# Binding a HicB family protein, substitution by substitution

The binder covers a surface made of exposed strands, a neighboring helix and adjoining loops, where nonpolar side chains lie among acidic ones. This surface belongs to the target, a putative RNase H-like HicB family nuclease from Actinomycetes.

Target sequence: MSTYQAVAEREGAWWAVTVPELPGVFTQGRTWAQAQEMARDAIASMLDVDPEHVDVELVPILPDHGETAIEALQAARDRKRAAVAAEAQAMRDAIDRLKAAGVSVRDAGAILGISYQRVSQLSAGSSG

The starting design is a helical minibinder of 92 residues: SERRLALKVYLLVHDEYLDALRRYRRRRREVRRKLSGPEQREALKAIRREVRQRYAEILGRQEEEWRATATTPEDLRIVEILAEARDQYARR

Predicted starting complex, target first:
Amino acid sequence: MSTYQAVAEREGAWWAVTVPELPGVFTQGRTWAQAQEMARDAIASMLDVDPEHVDVELVPILPDHGETAIEALQAARDRKRAAVAAEAQAMRDAIDRLKAAGVSVRDAGAILGISYQRVSQLSAGSSG
Amino acid sequence: SERRLALKVYLLVHDEYLDALRRYRRRRREVRRKLSGPEQREALKAIRREVRQRYAEILGRQEEEWRATATTPEDLRIVEILAEARDQYARR
Repeated sequence: MSTYQAVAEREGAWWAVTVPELPGVFTQGRTWAQAQEMARDAIASMLDVDPEHVDVELVPILPDHGETAIEALQAARDRKRAAVAAEAQAMRDAIDRLKAAGVSVRDAGAILGISYQRVSQLSAGSSG
Repeated sequence: SERRLALKVYLLVHDEYLDALRRYRRRRREVRRKLSGPEQREALKAIRREVRQRYAEILGRQEEEWRATATTPEDLRIVEILAEARDQYARR
């Protein structure tokens, strides 16, 4: 699966689509959803692959840099996802350290503020 | 900017390009509905080859027209974009 960024800009009633990584790919759509479908198909035809092997991240260009606000929202979402992943890893690491120190599953749960069932689940997952 | 030039190229070719893409999408749906397995894969490859040839023809025609009168650095860059795109579609 390859992911390509496609850029969409309003041209009258349509979204005009270009693909920076693939200069020969152009298309358009009347709606955002259609523009995304058309972009996927256009990219797949350029790459000579089935559309199922192509993923498209469609990005708008808006008046007065309106897309900057959308980019800021996406960046905030990315930071949230990273923080959630980091917390999960830190929890697994803490459980591993407590287990290595001989702390019971029940005491580890009390220390970490989670159920002992949750400690057991996370310990089993980390053994793989 | 390169994006502005890409949009100019799009506006030069968009009607024929879009017609070719819509036809390709329709034929692909028909092939997926009617065929399966190796026959489907070969038919899909064939219609992709056809649409890629059509894109190369469209781009090549525009490249010839723009090259004939190109004098500015911007004009020459548009010719380069058209030629690069044509070559990408002609490649197998």

Every structure here, and every gain, loss or lack of change, is computed rather than measured. Each mutant is made from the current lead, initially the starting design, and compared with it. Residues belong to the binder unless assigned to the target.

## Y55L

Tyr55, in helix 2, only grazes the target's Ser45. What happens when leucine replaces it?

Computed binding stays about the same, and the substitution is not kept. Leu55 also grazes that serine, suggesting that the ring adds little here.

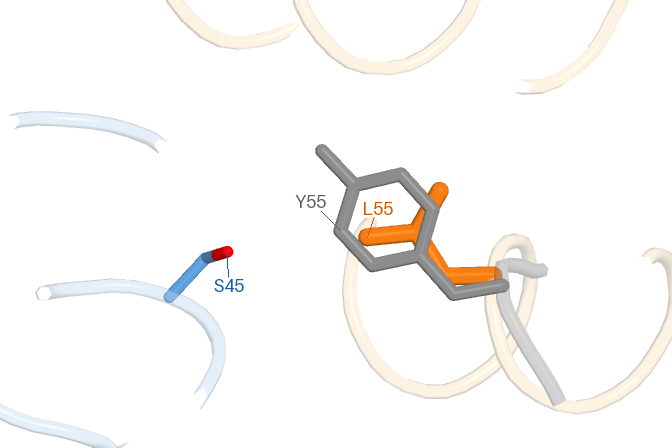
Y55L beside target Ser45, with the old side chain gray, the new one orange and target residues blue. In every panel, a dashed line is a polar contact in that particular model; some don't hold up in repeat predictions, and the text doesn't count them.

## A6S/R32Y

In helix 1, Ala6 rests against target Thr18, and Arg32 forms a salt bridge with target Glu52. How do serine and tyrosine fare in their places?

The mutant ties in silico, leaving the current lead in place. Ser6 keeps the threonine contact, while Tyr32 finds no lasting partner, so that salt bridge appears dispensable.

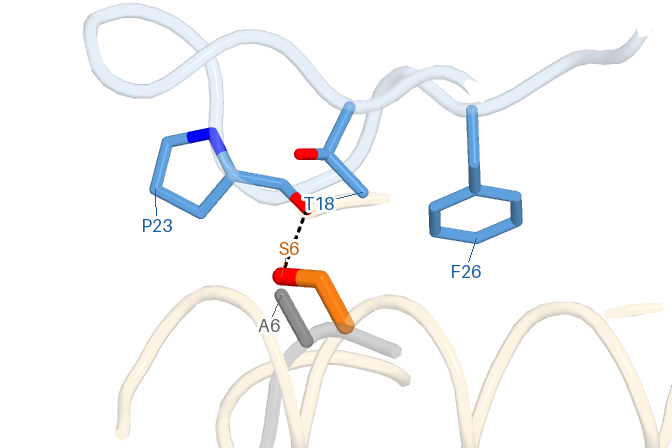
A6S with target Thr18, Pro23 and Phe26.

## L18Q/Y24F

Leu18 lies against target Gln28, while Tyr24, also in helix 1, brushes target Ser45. What if the first becomes polar and the second loses its hydroxyl?

Computed binding goes down. The mutant cannot be placed reliably on the target, so contacts offer no explanation, although position 18 may prefer a hydrophobic side chain.

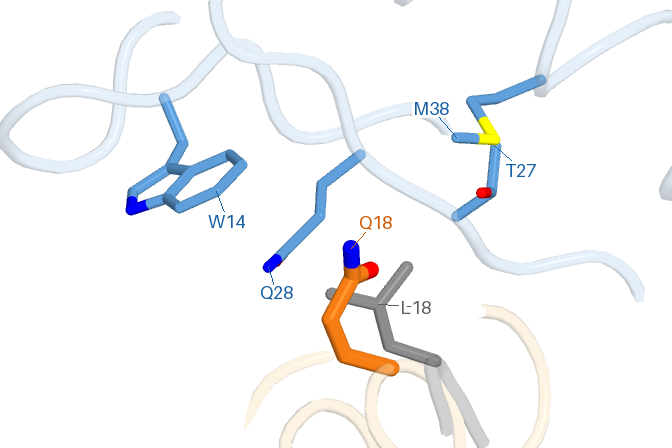
L18Q among target Trp14, Thr27, Gln28 and Met38.

## Q88E

Gln88, in helix 3, leans on target Met46. What follows from exchanging its amide for a carboxylate?

Computed binding goes up sharply, and this mutant becomes the current lead. Glu88 touches the same methionine. Elsewhere, Leu11 gains contact with target Glu11, and Arg28 leaves target Pro51. These small changes do not explain so large a gain.

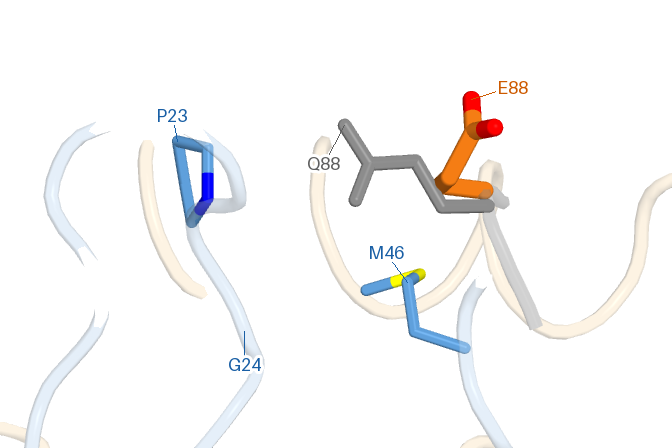
Q88E near target Pro23, Gly24 and Met46.

## R22D

Arg22, in helix 1, makes only glancing contact with the target's Trp14 and Met38. Does reversing its charge matter?

The mutant underperforms badly in silico. Asp22 still skims the methionine, so direct contacts say little. A carboxylate may be repelled by the acidic target helix, which carries Glu37 and Asp41.

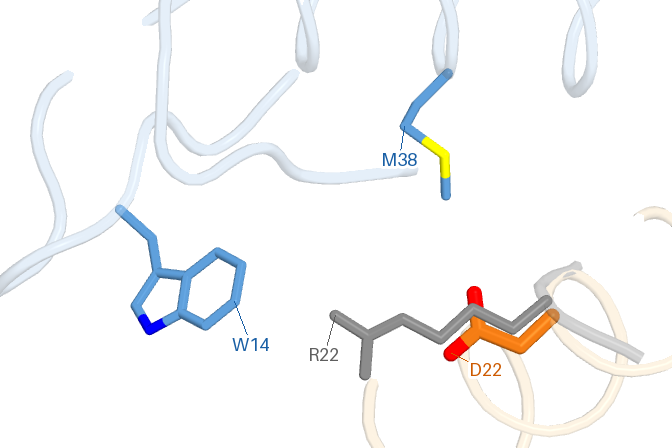
R22D beside target Trp14 and Met38.

## R3Y/R22Y

Arg3, at the start of helix 1, touches target Ile61, and Arg22 skims target Trp14 and Met38. What do two tyrosines do here?

Computed binding goes down steeply. Tyr3 meets the target's Val7 and Thr18 and hydrogen-bonds to its Glu9, while Tyr22 settles against target Met38. Losing two positive charges near an acidic surface plausibly outweighs these added contacts.

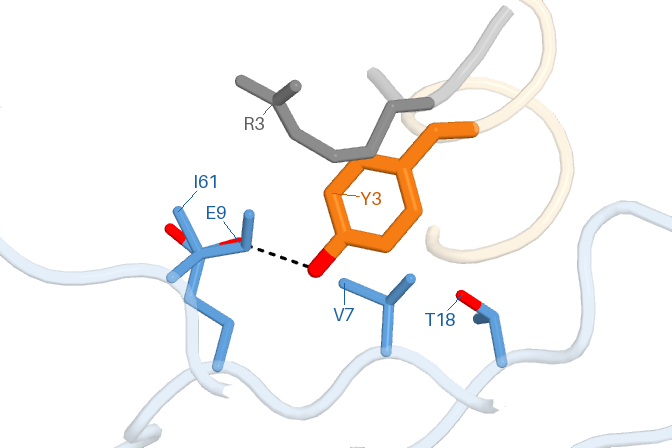
R3Y with target Val7, Glu9, Thr18 and Ile61.

## R48G/R52M

In helix 2, Arg48 forms salt bridges with target Asp48 and Asp50, and Arg52 hydrogen-bonds to the backbone of target Ser45 and Met46. How do glycine and methionine compare?

They underperform by a wide margin in silico, and no dependable arrangement of the complex emerges. Neither replacement can supply arginine's charge or side-chain hydrogen bonds, and glycine may also loosen the helix.

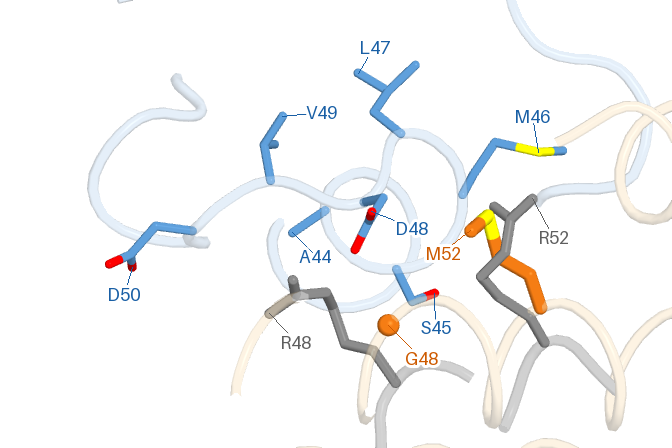
R48G/R52M alongside the target stretch from Ala44 to Asp50.

## Y10R/R48Q

Tyr10, in helix 1, covers the target's Ala16, Phe26 and Gln28, hydrogen-bonding to the last. Arg48 pairs with target Asp48 and Asp50. What comes of arginine at 10 and glutamine at 48?

Computed binding goes far down, and the binder shifts. Arg10 still reaches target Phe26 and Gln28 but lacks the hydrogen bond. Gln48 bonds to the backbone of target Val49 but forms no salt bridges. Either loss could be responsible.

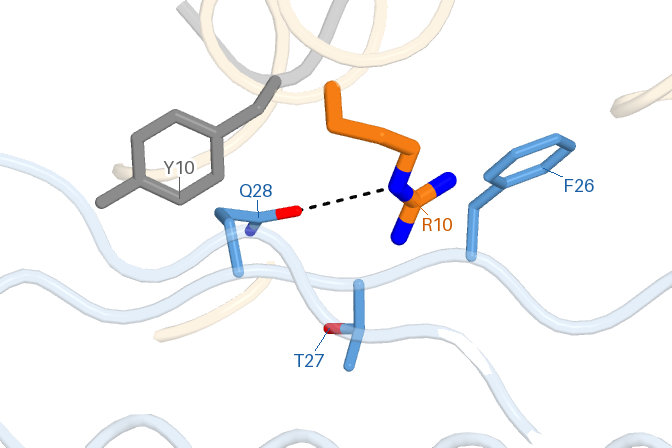
Y10R near target Phe26, Thr27 and Gln28, with the old binder overlaid on the new pose.

## Y17F/L21Q

Midway along helix 1, Tyr17 touches target Phe26 and hydrogen-bonds to the backbone of target Gly24. Leu21 sits against target Met38, Asp41 and Ala42. What is the effect of phenylalanine at 17 and glutamine at 21?

The pair outperforms the current lead in silico and is carried forward. Phe17 keeps the aromatic contact, while Gln21 hydrogen-bonds to target Thr27 and the backbone of target Met38. Satisfying those polar groups may be the advantage, though neither substitution is tested alone.

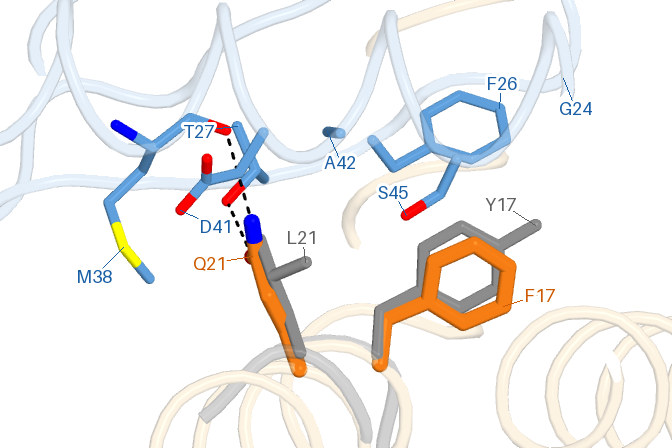
Y17F/L21Q with target Gly24, Phe26, Thr27, Met38 and Asp41.

## Y10K/R52M

Tyr10 spans target Ala16, Phe26 and Gln28, and Arg52 bonds to the target backbone at Ser45 and Met46. What happens with lysine and methionine there?

Computed binding goes down heavily, with no trustworthy placement of the binder. Loss of the ring, the hydrogen bonds or both is the likely cause.

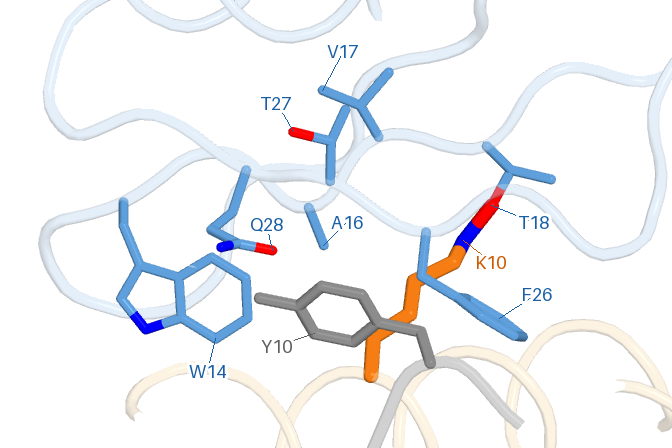
Y10K among target Ala16, Thr18, Phe26 and Gln28.

## R32Y/Y89F

Arg32 now just brushes target Pro51. Tyr89, in helix 3, touches target Gly24 and Met46 and hydrogen-bonds to the glycine's backbone. How does a mutant with tyrosine at 32 and phenylalanine at 89 perform?

In silico, it underperforms severely. Tyr32 has no stable contact, and Phe89 retains both neighbors but loses the hydrogen bond. Since R32Y is tolerated alongside A6S, the missing hydroxyl is a reasonable suspect, but its effect is not isolated.

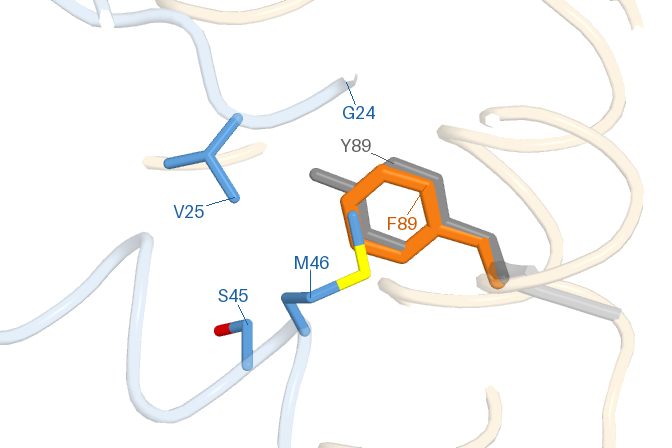
Y89F near target Gly24, Val25, Ser45 and Met46.

## V9Y/F17V

Val9 and Phe17 both press on target Phe26 from helix 1. What if the first grows and the second shrinks?

Computed binding goes down. Tyr9 reaches target Gly24 and Phe26, but Val17 loses touch with the target, Val13 leaves target Phe26, and His14 loses its hydrogen bond to target Gln28. A ring at 9 apparently does not make up for one at 17.

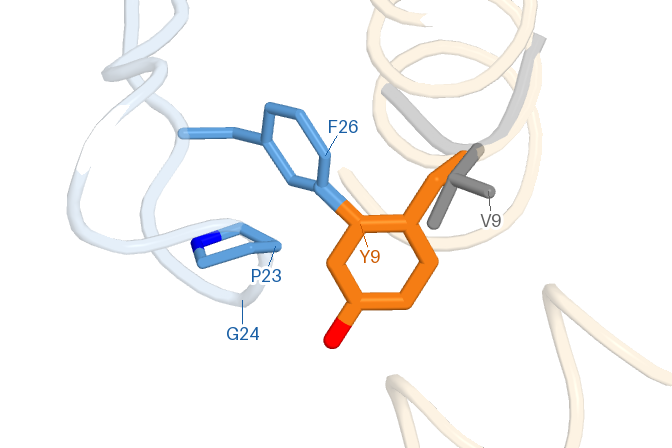
V9Y with target Pro23, Gly24 and Phe26.

## K34R/E88A

Lys34, in helix 1, has no regular partner on the target, while Glu88 touches target Met46. Where do arginine and alanine leave the design?

Computed binding is essentially unchanged, and neither substitution is kept. Arg34 remains unengaged, and Ala88 still meets the methionine. The earlier gain at 88 may therefore owe more to removing glutamine than to adding charge.

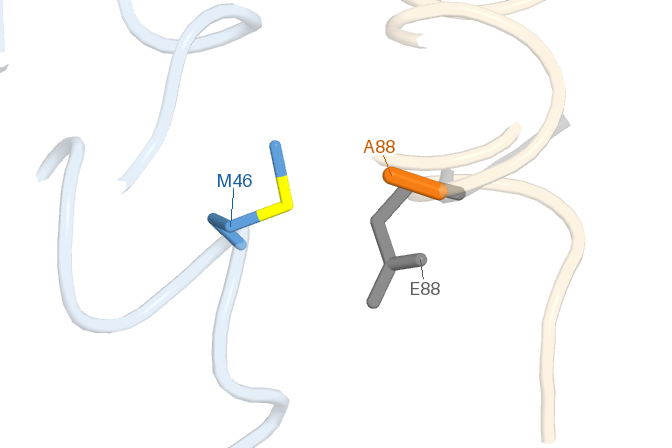
E88A beside target Met46.

## V9A

Val9 rests on target Phe26. What does trimming it to alanine do?

It sends computed binding far down. Ala9 scarcely reaches the ring, and Ala6, Tyr10 and Leu11 lose their respective contacts with target Thr18, Ala16 and Glu11. Valine's moderate bulk probably helps seat this part of the helix.

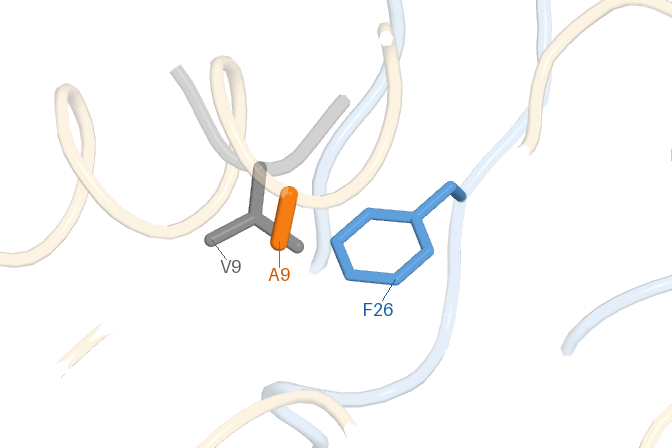
V9A beside target Phe26.

## Q21N/R28T

Gln21 hydrogen-bonds to target Thr27 and Met38, and Arg28, further along helix 1, forms a salt bridge with target Asp41. What results from shortening both?

The mutant greatly underperforms in silico, and its position on the target is uncertain. Asparagine may fall short of glutamine's partners, and threonine cannot form the salt bridge.

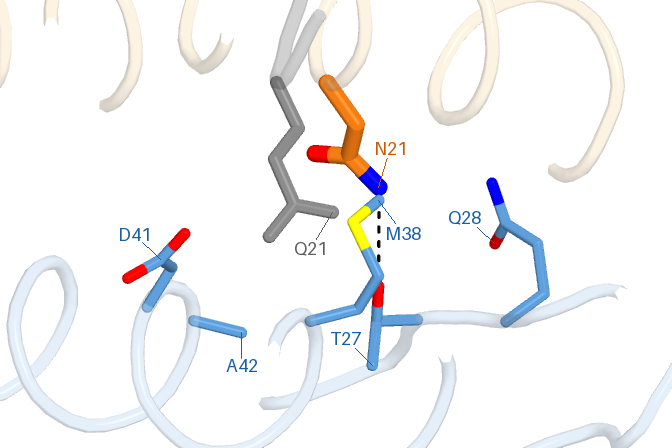
Q21N among target Thr27, Gln28, Met38, Asp41 and Ala42.

## R3Y/L59F

In the current lead, Arg3 pairs with target Glu9 and touches target Ile61, whereas Leu59, in helix 2, makes no consistent target contact. How do aromatic replacements fare?

Computed binding goes down markedly. Tyr3 trades the salt bridge for a hydrogen bond. Phe59 reaches target Phe26, while Val13 loses contact with that ring. Lost charge at 3 would fit both mutants containing R3Y, although crowding by Phe59 is also possible.

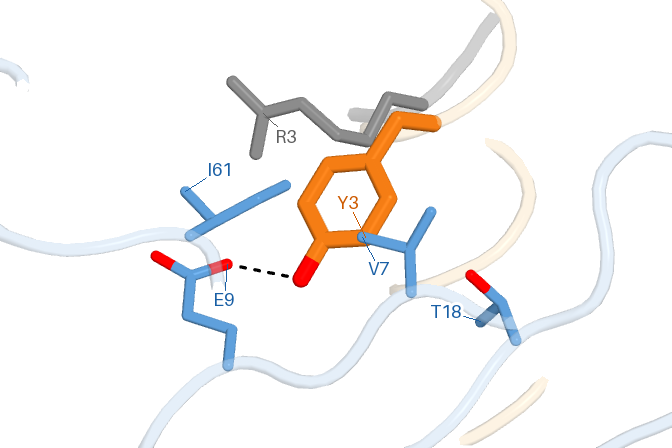
R3Y near target Val7, Glu9, Thr18 and Ile61.

## Y10L/L59I

Tyr10 lies across target Ala16, Phe26 and Gln28, and Leu59 has no settled target partner. What happens when they become leucine and isoleucine?

This mutant underperforms substantially in silico. Leu10 keeps only the phenylalanine contact, Ile59 stays unengaged, and Val13 and Phe17 both leave target Phe26. Like the arginine and lysine mutants, this suggests that position 10 benefits from a ring with a hydrogen-bonding tip.

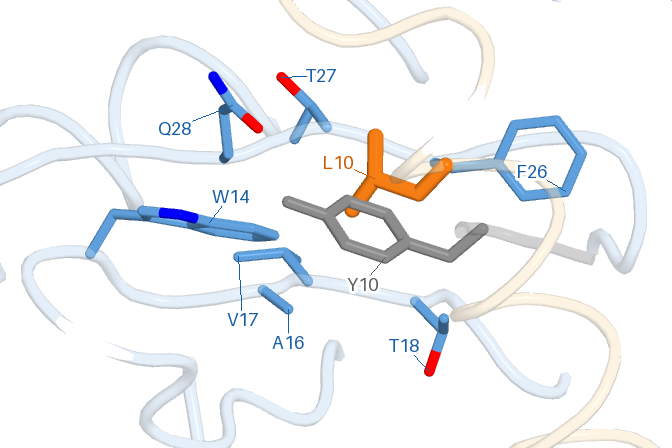
Y10L with target Ala16, Thr18, Phe26 and Gln28.

## L7M/L18W

In helix 1, Leu7 lightly touches target Glu9, Glu11 and Ala16, while Leu18 sits against target Trp14 and Gln28. What do methionine and tryptophan bring?

Computed binding goes up, and both substitutions are kept. Met7 settles onto target Ala16, and Trp18 adds target Met38 to leucine's contacts. Both may cover the surface more fully, but their shares cannot be separated.

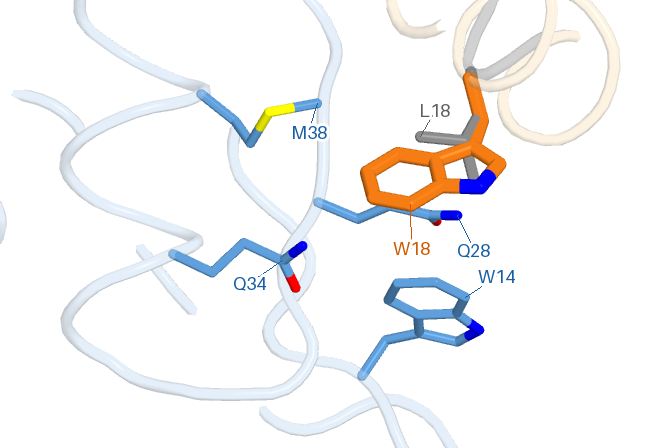
L18W among target Trp14, Gln28, Gln34 and Met38.

## Q88E, Y17F/L21Q and L7M/L18W together

The best design overall carries these substitutions and far outperforms the start in silico, with a confidently predicted interface.

Final sequence: SERRLAMKVYLLVHDEFWDAQRRYRRRRREVRRKLSGPEQREALKAIRREVRQRYAEILGRQEEEWRATATTPEDLRIVEILAEARDEYARR

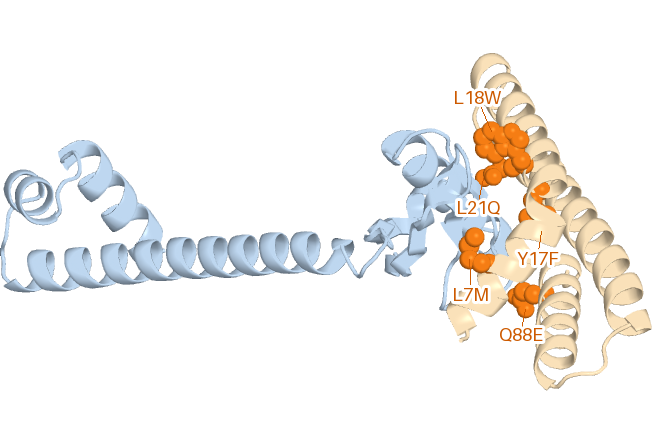
The final complex, with the target pale blue, the binder pale orange and side chains that differ from the start as orange spheres.

## What the predictions favor

Helix 1 carries most of the modelled interface. The predictions favor hydrophobic Val9, Val13 and Phe17 around target Phe26, with Tyr10 supplying both a ring and a hydrogen bond to target Gln28. They also favor large hydrophobic side chains at 7 and 18, and a glutamine at 21 that reaches target Thr27 and Met38. Much of this evidence comes from paired substitutions.

Around that center, arginines at 3, 25, 28 and 48 meet target carboxylates, while Arg52 and Tyr89 hydrogen-bond to the target backbone. Position 88 does better with glutamate than glutamine, and alanine appears to serve too. Positions 34 and 55 seem tolerant.

The predictions argue against shrinking Val9, replacing Tyr10, removing the hydrogen-bonding groups at 52 and 89, or giving up positive charge near the acidic surface, even at Arg22, which hardly contacts the target.